# Reshaping an antibody against a heavy-metal-associated domain

The target is a heavy-metal-associated domain-containing protein from Acetobacteraceae.

Target sequence: MLNFRISDMHCDGCVRSLTRAVQSLDPSATLTADLETHRVTVSTSASAAAVTTAFEDAGYDVEAAD

Starting antibody Fv, numbered sequentially along each chain (H: marks heavy, L: light, and target residues have no prefix): VH: QVQLQESGPGLVKPSETLSLTCTVSGGSISSGYYSGGWIRQPPGKGLEWIGSIYSSGATFYNPSLKSRVTISVDTSKNQFSLKMNSMTAADTAVYYCARVETPSTITVSNFGDNYKEYWGQGTLVTVSS VL: QSALTQPPSVSGAPGQRVAISCTGSSANIRGYKDFHWYQQLPRTAPKLLIYGDDKRPSGVPDRFSGSQSGTSASLVITGLQPEDEADYFCQSLYAPKIHKVFGTGTKVTVL

This is the structural model for those sequences.
Amino acid sequence: MLNFRISDMHCDGCVRSLTRAVQSLDPSATLTADLETHRVTVSTSASAAAVTTAFEDAGYDVEAAD
Amino acid sequence: QVQLQESGPGLVKPSETLSLTCTVSGGSISSGYYSGGWIRQPPGKGLEWIGSIYSSGATFYNPSLKSRVTISVDTSKNQFSLKMNSMTAADTAVYYCARVETPSTITVSNFGDNYKEYWGQGTLVTVSS
Amino acid sequence: QSALTQPPSVSGAPGQRVAISCTGSSANIRGYKDFHWYQQLPRTAPKLLIYGDDKRPSGVPDRFSGSQSGTSASLVITGLQPEDEADYFCQSLYAPKIHKVFGTGTKVTVL
Repeated sequence: MLNFRISDMHCDGCVRSLTRAVQSLDPSATLTADLETHRVTVSTSASAAAVTTAFEDAGYDVEAAD
Repeated sequence: QVQLQESGPGLVKPSETLSLTCTVSGGSISSGYYSGGWIRQPPGKGLEWIGSIYSSGATFYNPSLKSRVTISVDTSKNQFSLKMNSMTAADTAVYYCARVETPSTITVSNFGDNYKEYWGQGTLVTVSS
Repeated sequence: QSALTQPPSVSGAPGQRVAISCTGSSANIRGYKDFHWYQQLPRTAPKLLIYGDDKRPSGVPDRFSGSQSGTSASLVITGLQPEDEADYFCQSLYAPKIHKVFGTGTKVTVL
């Protein structure tokens, strides 16, 4: 489980975009987003660095990854 | 059940500031995530997004208008507002407010679930010298 | 730049199928996400027809459908009826700043 904070994530459409980005990297990945806290949890075999790059390529700034 | 109503002056002089308020009434929202937005339409023309404010407090503005637009919220009155400085004849339009409501937690399995979008009836603002 | 282009008009006879394209600029192919469609009858506020590319709100007939491919979206109306004569606008998020962009609008005429 990877955890990210993405302050630019404010809507359902943002979450669809992030999901598509990580699923293009790992088709079996799943994602849970909390719009109130701007936190994203990703279940994936991909590295945090690879997921961060995919999110940034989708146009979102990743502020933290754990 | 949720209703939106725009209020404010219908006539503004050139160079003055437009102030509009959107009052949100009714509704089943006690939880979740929401935004308030402003959209305008010059007579006989298309729709232009002005900006939005989210329940987090974050604001986003149309880049072409950003230098003269401020959107704010008054949660105690269930209102959000638009201020637009330096009005010109080109700003004559019908101004709409809109509200979007979604769950605060989004997963792959619930995309689009409980998505709700509401629009006001619109208010004509004329900029007249 | 961040405009969404639609045909200015389309027409069809009652019962026919019409499609409305909504195309983002090729210079910013990754910017356009989460397409919505609105119907606007004369002198009324826009009404949401499609959200999230292909989802219909309650009360919207299933003869309206949306789809998305690449930087483009499409609204299809089957079984065209006289009351469908209206203006139609697409809308997309424009990443990264989550800006909203409306399409240029399409007038649908029922012959």

Every structure here is computed, and every outcome comes from comparing predictions rather than measurements.

## The light-chain loops

Round 1 makes the replacement L:K55I, where the lysine holds its positive charge close to the target's Arg16. The variant's predicted grip is no tighter or looser than before. Isoleucine only grazes Arg16, and elsewhere H:Val108 gains a backbone hydrogen bond with Leu31. The neighboring like charges apparently cost little, and the starting design remains the current lead.

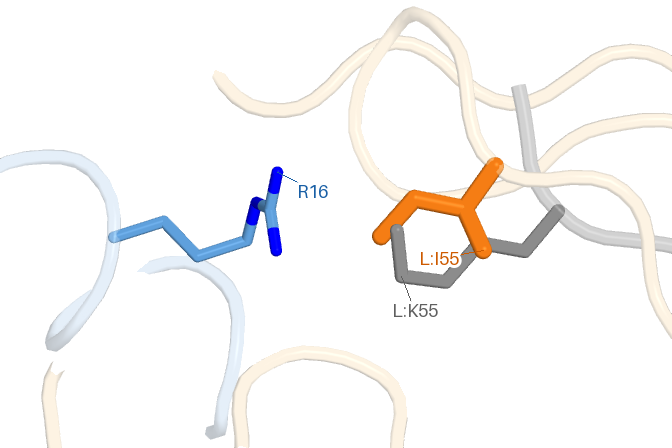
L:K55I beside Arg16, with the old side chain gray, the new one orange and target residues blue. Each close-up shows one of several predicted models, with close polar atoms joined by dashes; the text follows the consensus of the predictions, so the two can differ.

Round 2 tries L:I98R, at an isoleucine resting against His10 and Cys14. With it in place, the binder is expected to bind about as well. Arginine instead forms a salt bridge with Asp8 and a hydrogen bond to the Gly59 backbone. These polar contacts may simply offset the lost packing, and the replacement is not kept.

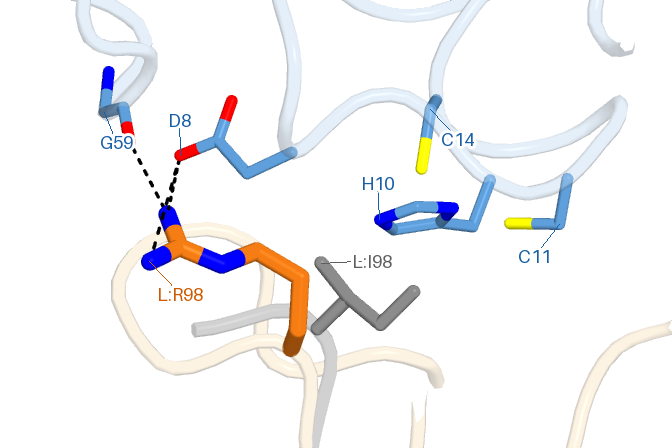
L:I98R with Asp8, His10, Cys11, Cys14 and Gly59.

Round 3 introduces L:A95F, where alanine has no lasting contact with the target. The prediction places it level with the current lead, which stays. Phenylalanine reaches Tyr60, but L:Ile98 loses its contact with His10, so one change may cancel the other.

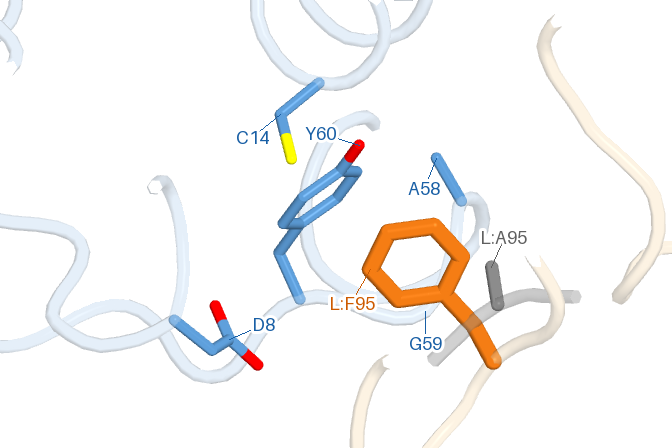
L:A95F with Asp8, Cys14, Ala58, Gly59 and Tyr60.

Round 4 returns to the lysine near Arg16 with L:K55R. The modelled grip is essentially unchanged, so lysine stays. Arginine leaves the two positive charges side by side. Since neither removing nor reshaping the charge matters much, this position probably contributes little.

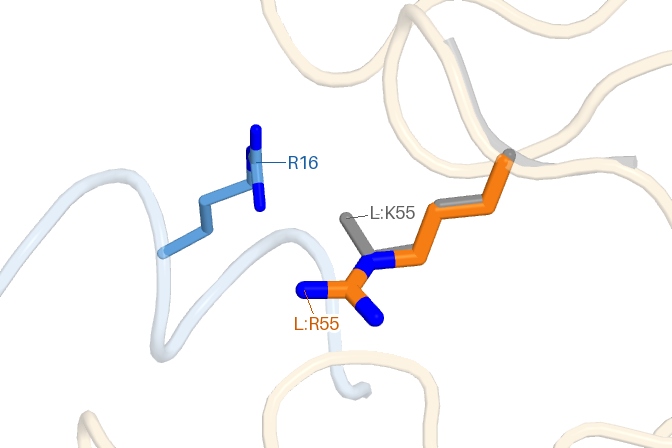
L:K55R beside Arg16.

Round 5 tests L:D34E, lengthening an aspartate that lies against Gly13. Binding is predicted to be about the same, and the current lead stands. Glutamate still meets Gly13 and brings its negative charge near Asp12, so the extra reach seems to find no useful partner.

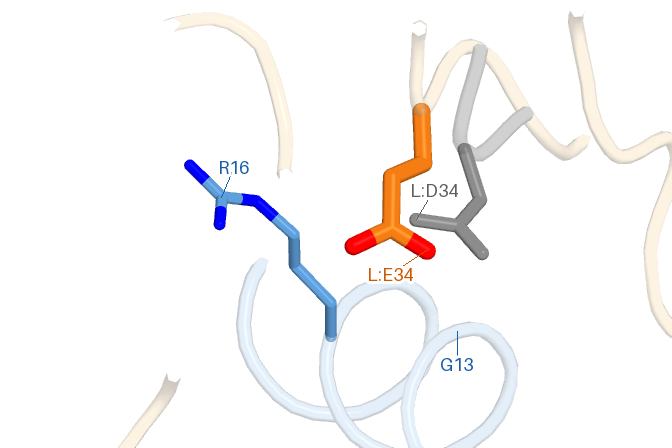
L:D34E with Gly13 and Arg16.

## CDR-H3 and its light-chain neighbors

Round 6 makes H:S104D. This serine touches Glu36 and shares a backbone hydrogen bond with Leu35. The variant's computed standing is below the current lead, and it is dropped. The backbone bond survives, but aspartate puts a negative charge beside Glu36, making repulsion the likely cause.

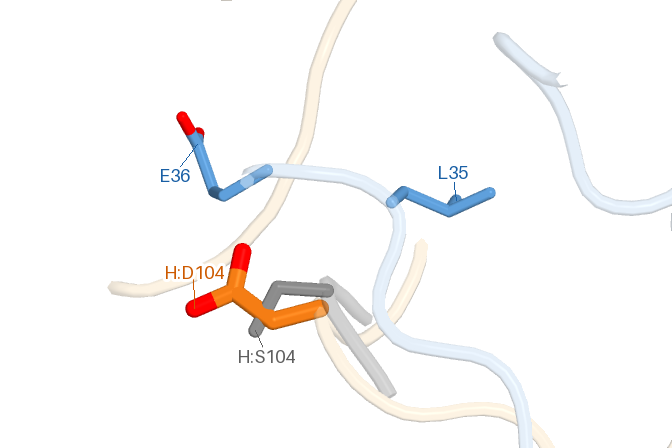
H:S104D with Leu35 and Glu36.

Round 7 combines H:F111I/L:P96Y. The phenylalanine lies across Val15, Arg16 and Thr19 on a target helix, while the proline only brushes Asp8 and Gly59. The predicted grip is tighter than before, and both replacements enter the current lead.

H:Ile111 keeps Val15 and Arg16 but gives up Thr19, and L:Tyr96 settles against Gly59. H:Val108 now contacts Thr30 and Leu31 and forms a backbone hydrogen bond with the latter, while L:Lys33 leaves Ser17. The smaller isoleucine may let CDR-H3 sit closer to the target's strand, and tyrosine may cover the backbone that glycine leaves exposed. Because they arrive together, neither can be given the credit.

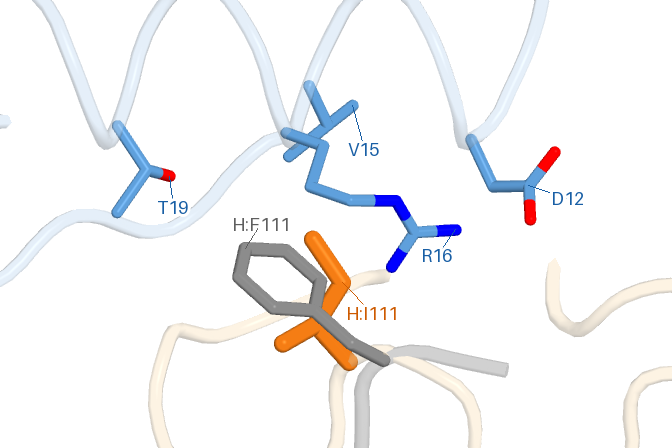
H:F111I with Asp12, Val15, Arg16 and Thr19.

Round 8 tries L:D53E, at an aspartate that forms a salt bridge with Arg20. With it in place, the binder is expected to hold the target about equally well, so aspartate stays. Glutamate preserves the bridge, although L:Leu93 loses contact with Gly13. The charge pairing seems to tolerate either length.

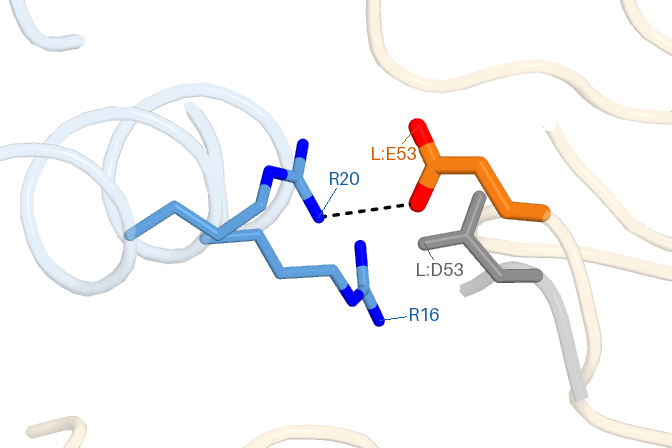
L:D53E with Arg16 and Arg20.

Round 9 introduces H:T107D, where threonine leans on Thr32 in the target's strand. The prediction puts it below the current lead, and it is set aside. Aspartate still touches Thr32, so the contacts do not explain the loss. One possibility is that the branched threonine favors an extended backbone, which aspartate supports less well.

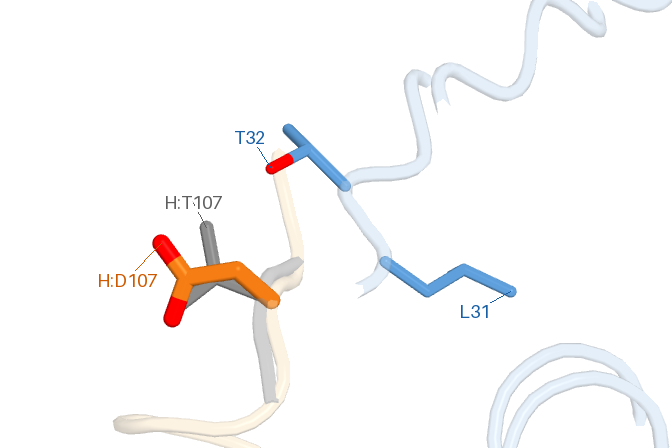
H:T107D with Leu31 and Thr32.

Round 10 pairs H:G112Y/L:Y96P. The glycine just grazes Arg16, and the tyrosine, here returned to proline, rests on Gly59. The modelled grip is far looser than before, and neither replacement is kept.

H:Tyr112 makes only slight contact with Arg16, as L:Pro96 does with Ser17. H:Val108 trades Thr30 and its backbone bond with Leu31 for Thr19, and H:Tyr33 leaves Glu36, although H:Ser56 and H:Ala58 gain contacts with His10. This suggests a shifted pose with poorer strand pairing, but the round cannot separate the two replacements.

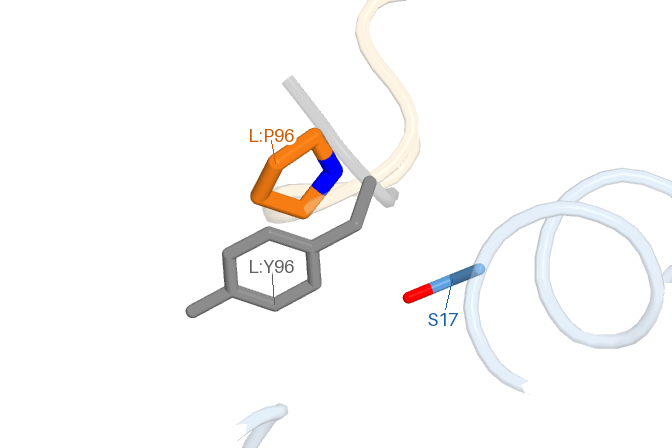
L:Y96P near Ser17, with the old binder laid onto the new pose.

## Around His10 and Asp12

Round 11 tests H:F60V/L:D34E. The phenylalanine sits against His10. In the current lead, the aspartate touches Gly13, lies near Asp12 and forms a salt bridge with Arg16. The binder is predicted to bind worse with this pair, which is discarded.

Valine scarcely reaches His10, and H:Tyr33 loses both its packing and its hydrogen bond there. Glutamate stays near Asp12 and adds a hydrogen bond to the Gly13 backbone, but lacks the Arg16 bridge. L:Leu93 also leaves Gly13, while L:Ile98 gains Asp8. Loosening the aromatic cluster around His10 is a plausible cause. However, the neutral result for L:D34E in round 5 comes from a design without that bridge to lose, so either replacement could contribute.

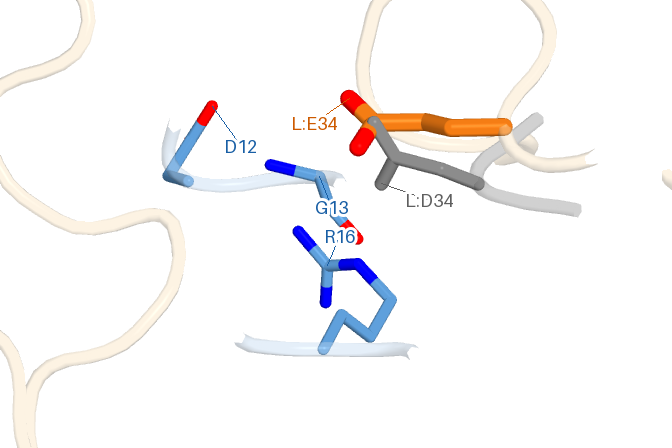
L:D34E with Asp12, Gly13 and Arg16.

Round 12 makes H:T102A, trimming a threonine that contacts Asp12. The computed result falls far below the current lead, so threonine stays. Alanine still touches Asp12, and L:Asp34 is no longer close to that like charge, neither of which explains so large a loss. The threonine may help hold CDR-H3 in shape.

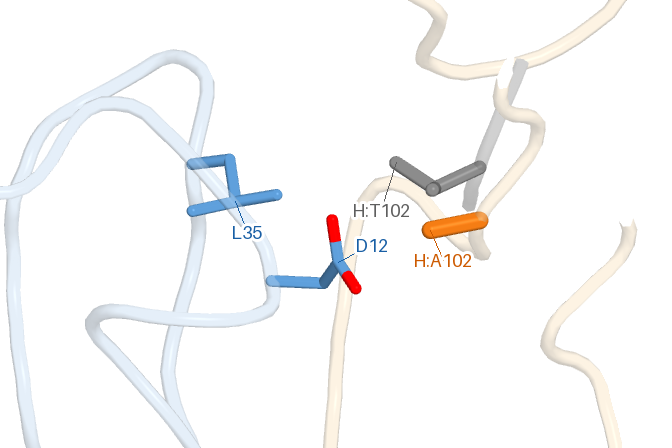
H:T102A with Asp12 and Leu35.

## CDR-H3 between helix and strand

Round 13 tries H:G112S alone, at the glycine that brushes Arg16. The predicted grip is much looser, and glycine is retained. Serine finds no stable target contact. H:Ile111 leaves Val15, H:Val108 shifts from packing against Thr30 and Leu31 to Thr19, and the light chain picks up Ala58 and Arg20.

Both variants that replace this glycine fare much worse, one with a small side chain and one with a large. The loop may therefore need a backbone shape or close fit that glycine allows.

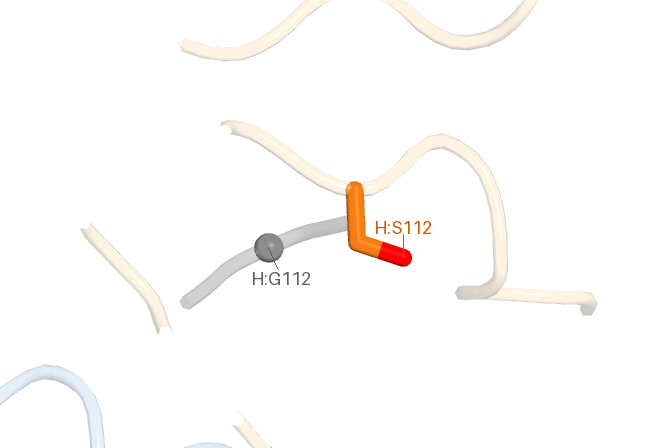
H:G112S, with the old binder laid onto the new pose and no target residue near enough to draw.

Round 14 introduces H:V108T. The valine lies against Thr30 and Leu31 and shares a backbone hydrogen bond with Leu31. With threonine in place, the binder is expected to bind better, and it becomes the current lead. All those contacts persist, and Thr19 joins them. Threonine keeps valine's branched shape but exchanges a methyl for a hydroxyl, which plausibly suits a partly polar site between two target threonines.

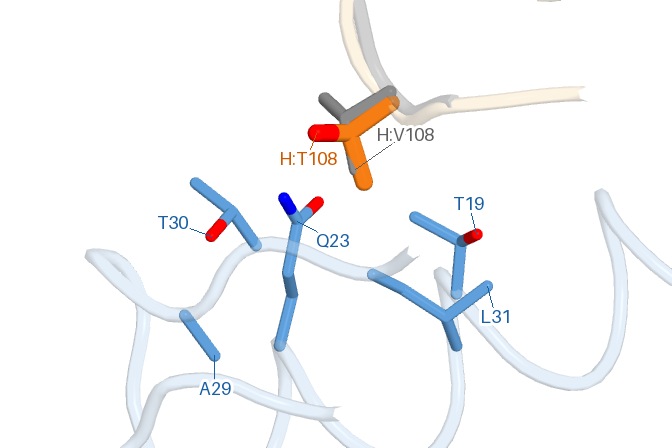
H:V108T with Thr19, Gln23, Ala29, Thr30 and Leu31.

Round 15 combines H:I111G/L:Y96P, removing the isoleucine on Val15 and Arg16 and the tyrosine on Gly59. The prediction places the pair below the current lead, and it is not kept. Glycine only skims Arg16, and proline has no lasting contact. L:Lys33 loses its hydrogen bond to the Ala58 backbone, while L:Ile98 gains Cys14. Lost packing is the likely cost, though each site's share is unknown.

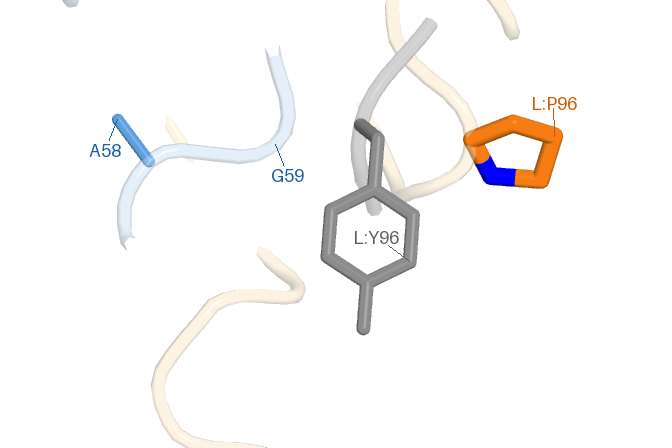
L:Y96P with Ala58 and Gly59.

## The whole interface

The best design comes from round 14. It carries H:V108T/H:F111I/L:P96Y and is predicted to bind far better than the start, with a confidently modelled interface.

Final sequence: VH: QVQLQESGPGLVKPSETLSLTCTVSGGSISSGYYSGGWIRQPPGKGLEWIGSIYSSGATFYNPSLKSRVTISVDTSKNQFSLKMNSMTAADTAVYYCARVETPSTITTSNIGDNYKEYWGQGTLVTVSS VL: QSALTQPPSVSGAPGQRVAISCTGSSANIRGYKDFHWYQQLPRTAPKLLIYGDDKRPSGVPDRFSGSQSGTSASLVITGLQPEDEADYFCQSLYAYKIHKVFGTGTKVTVL

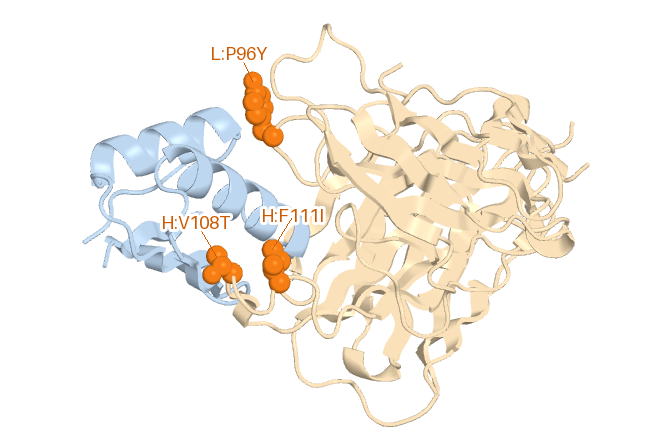
The final complex, with the target pale blue, the binder pale orange and side chains that differ from the start as orange spheres.

The predictions favor a CDR-H3 that pairs with the target's backbone, through H:Ser104 to Leu35, H:Ile106 to Ala33 and H:Thr108 to Leu31. They prefer threonine to valine at H:108, and strongly favor keeping H:Thr102 and H:Gly112, probably for loop shape. They also favor hydrophobic H:Ile111 on the helix together with aromatic L:Tyr96 on Gly59, a benefit seen only as a pair.

Around this core, the favored design surrounds His10 with aromatic H:Tyr33, H:Tyr54 and H:Phe60. It meets Arg16 and Arg20 with acidic L:Asp34 and L:Asp53, and Asp8 with basic L:Lys97. The replacements tried at L:55, L:95 and L:98 make little difference. The predictions argue against aspartate at H:104 or H:107 and, less certainly because those replacements come in pairs, against shrinking H:Phe60 or stripping the side chain from H:111.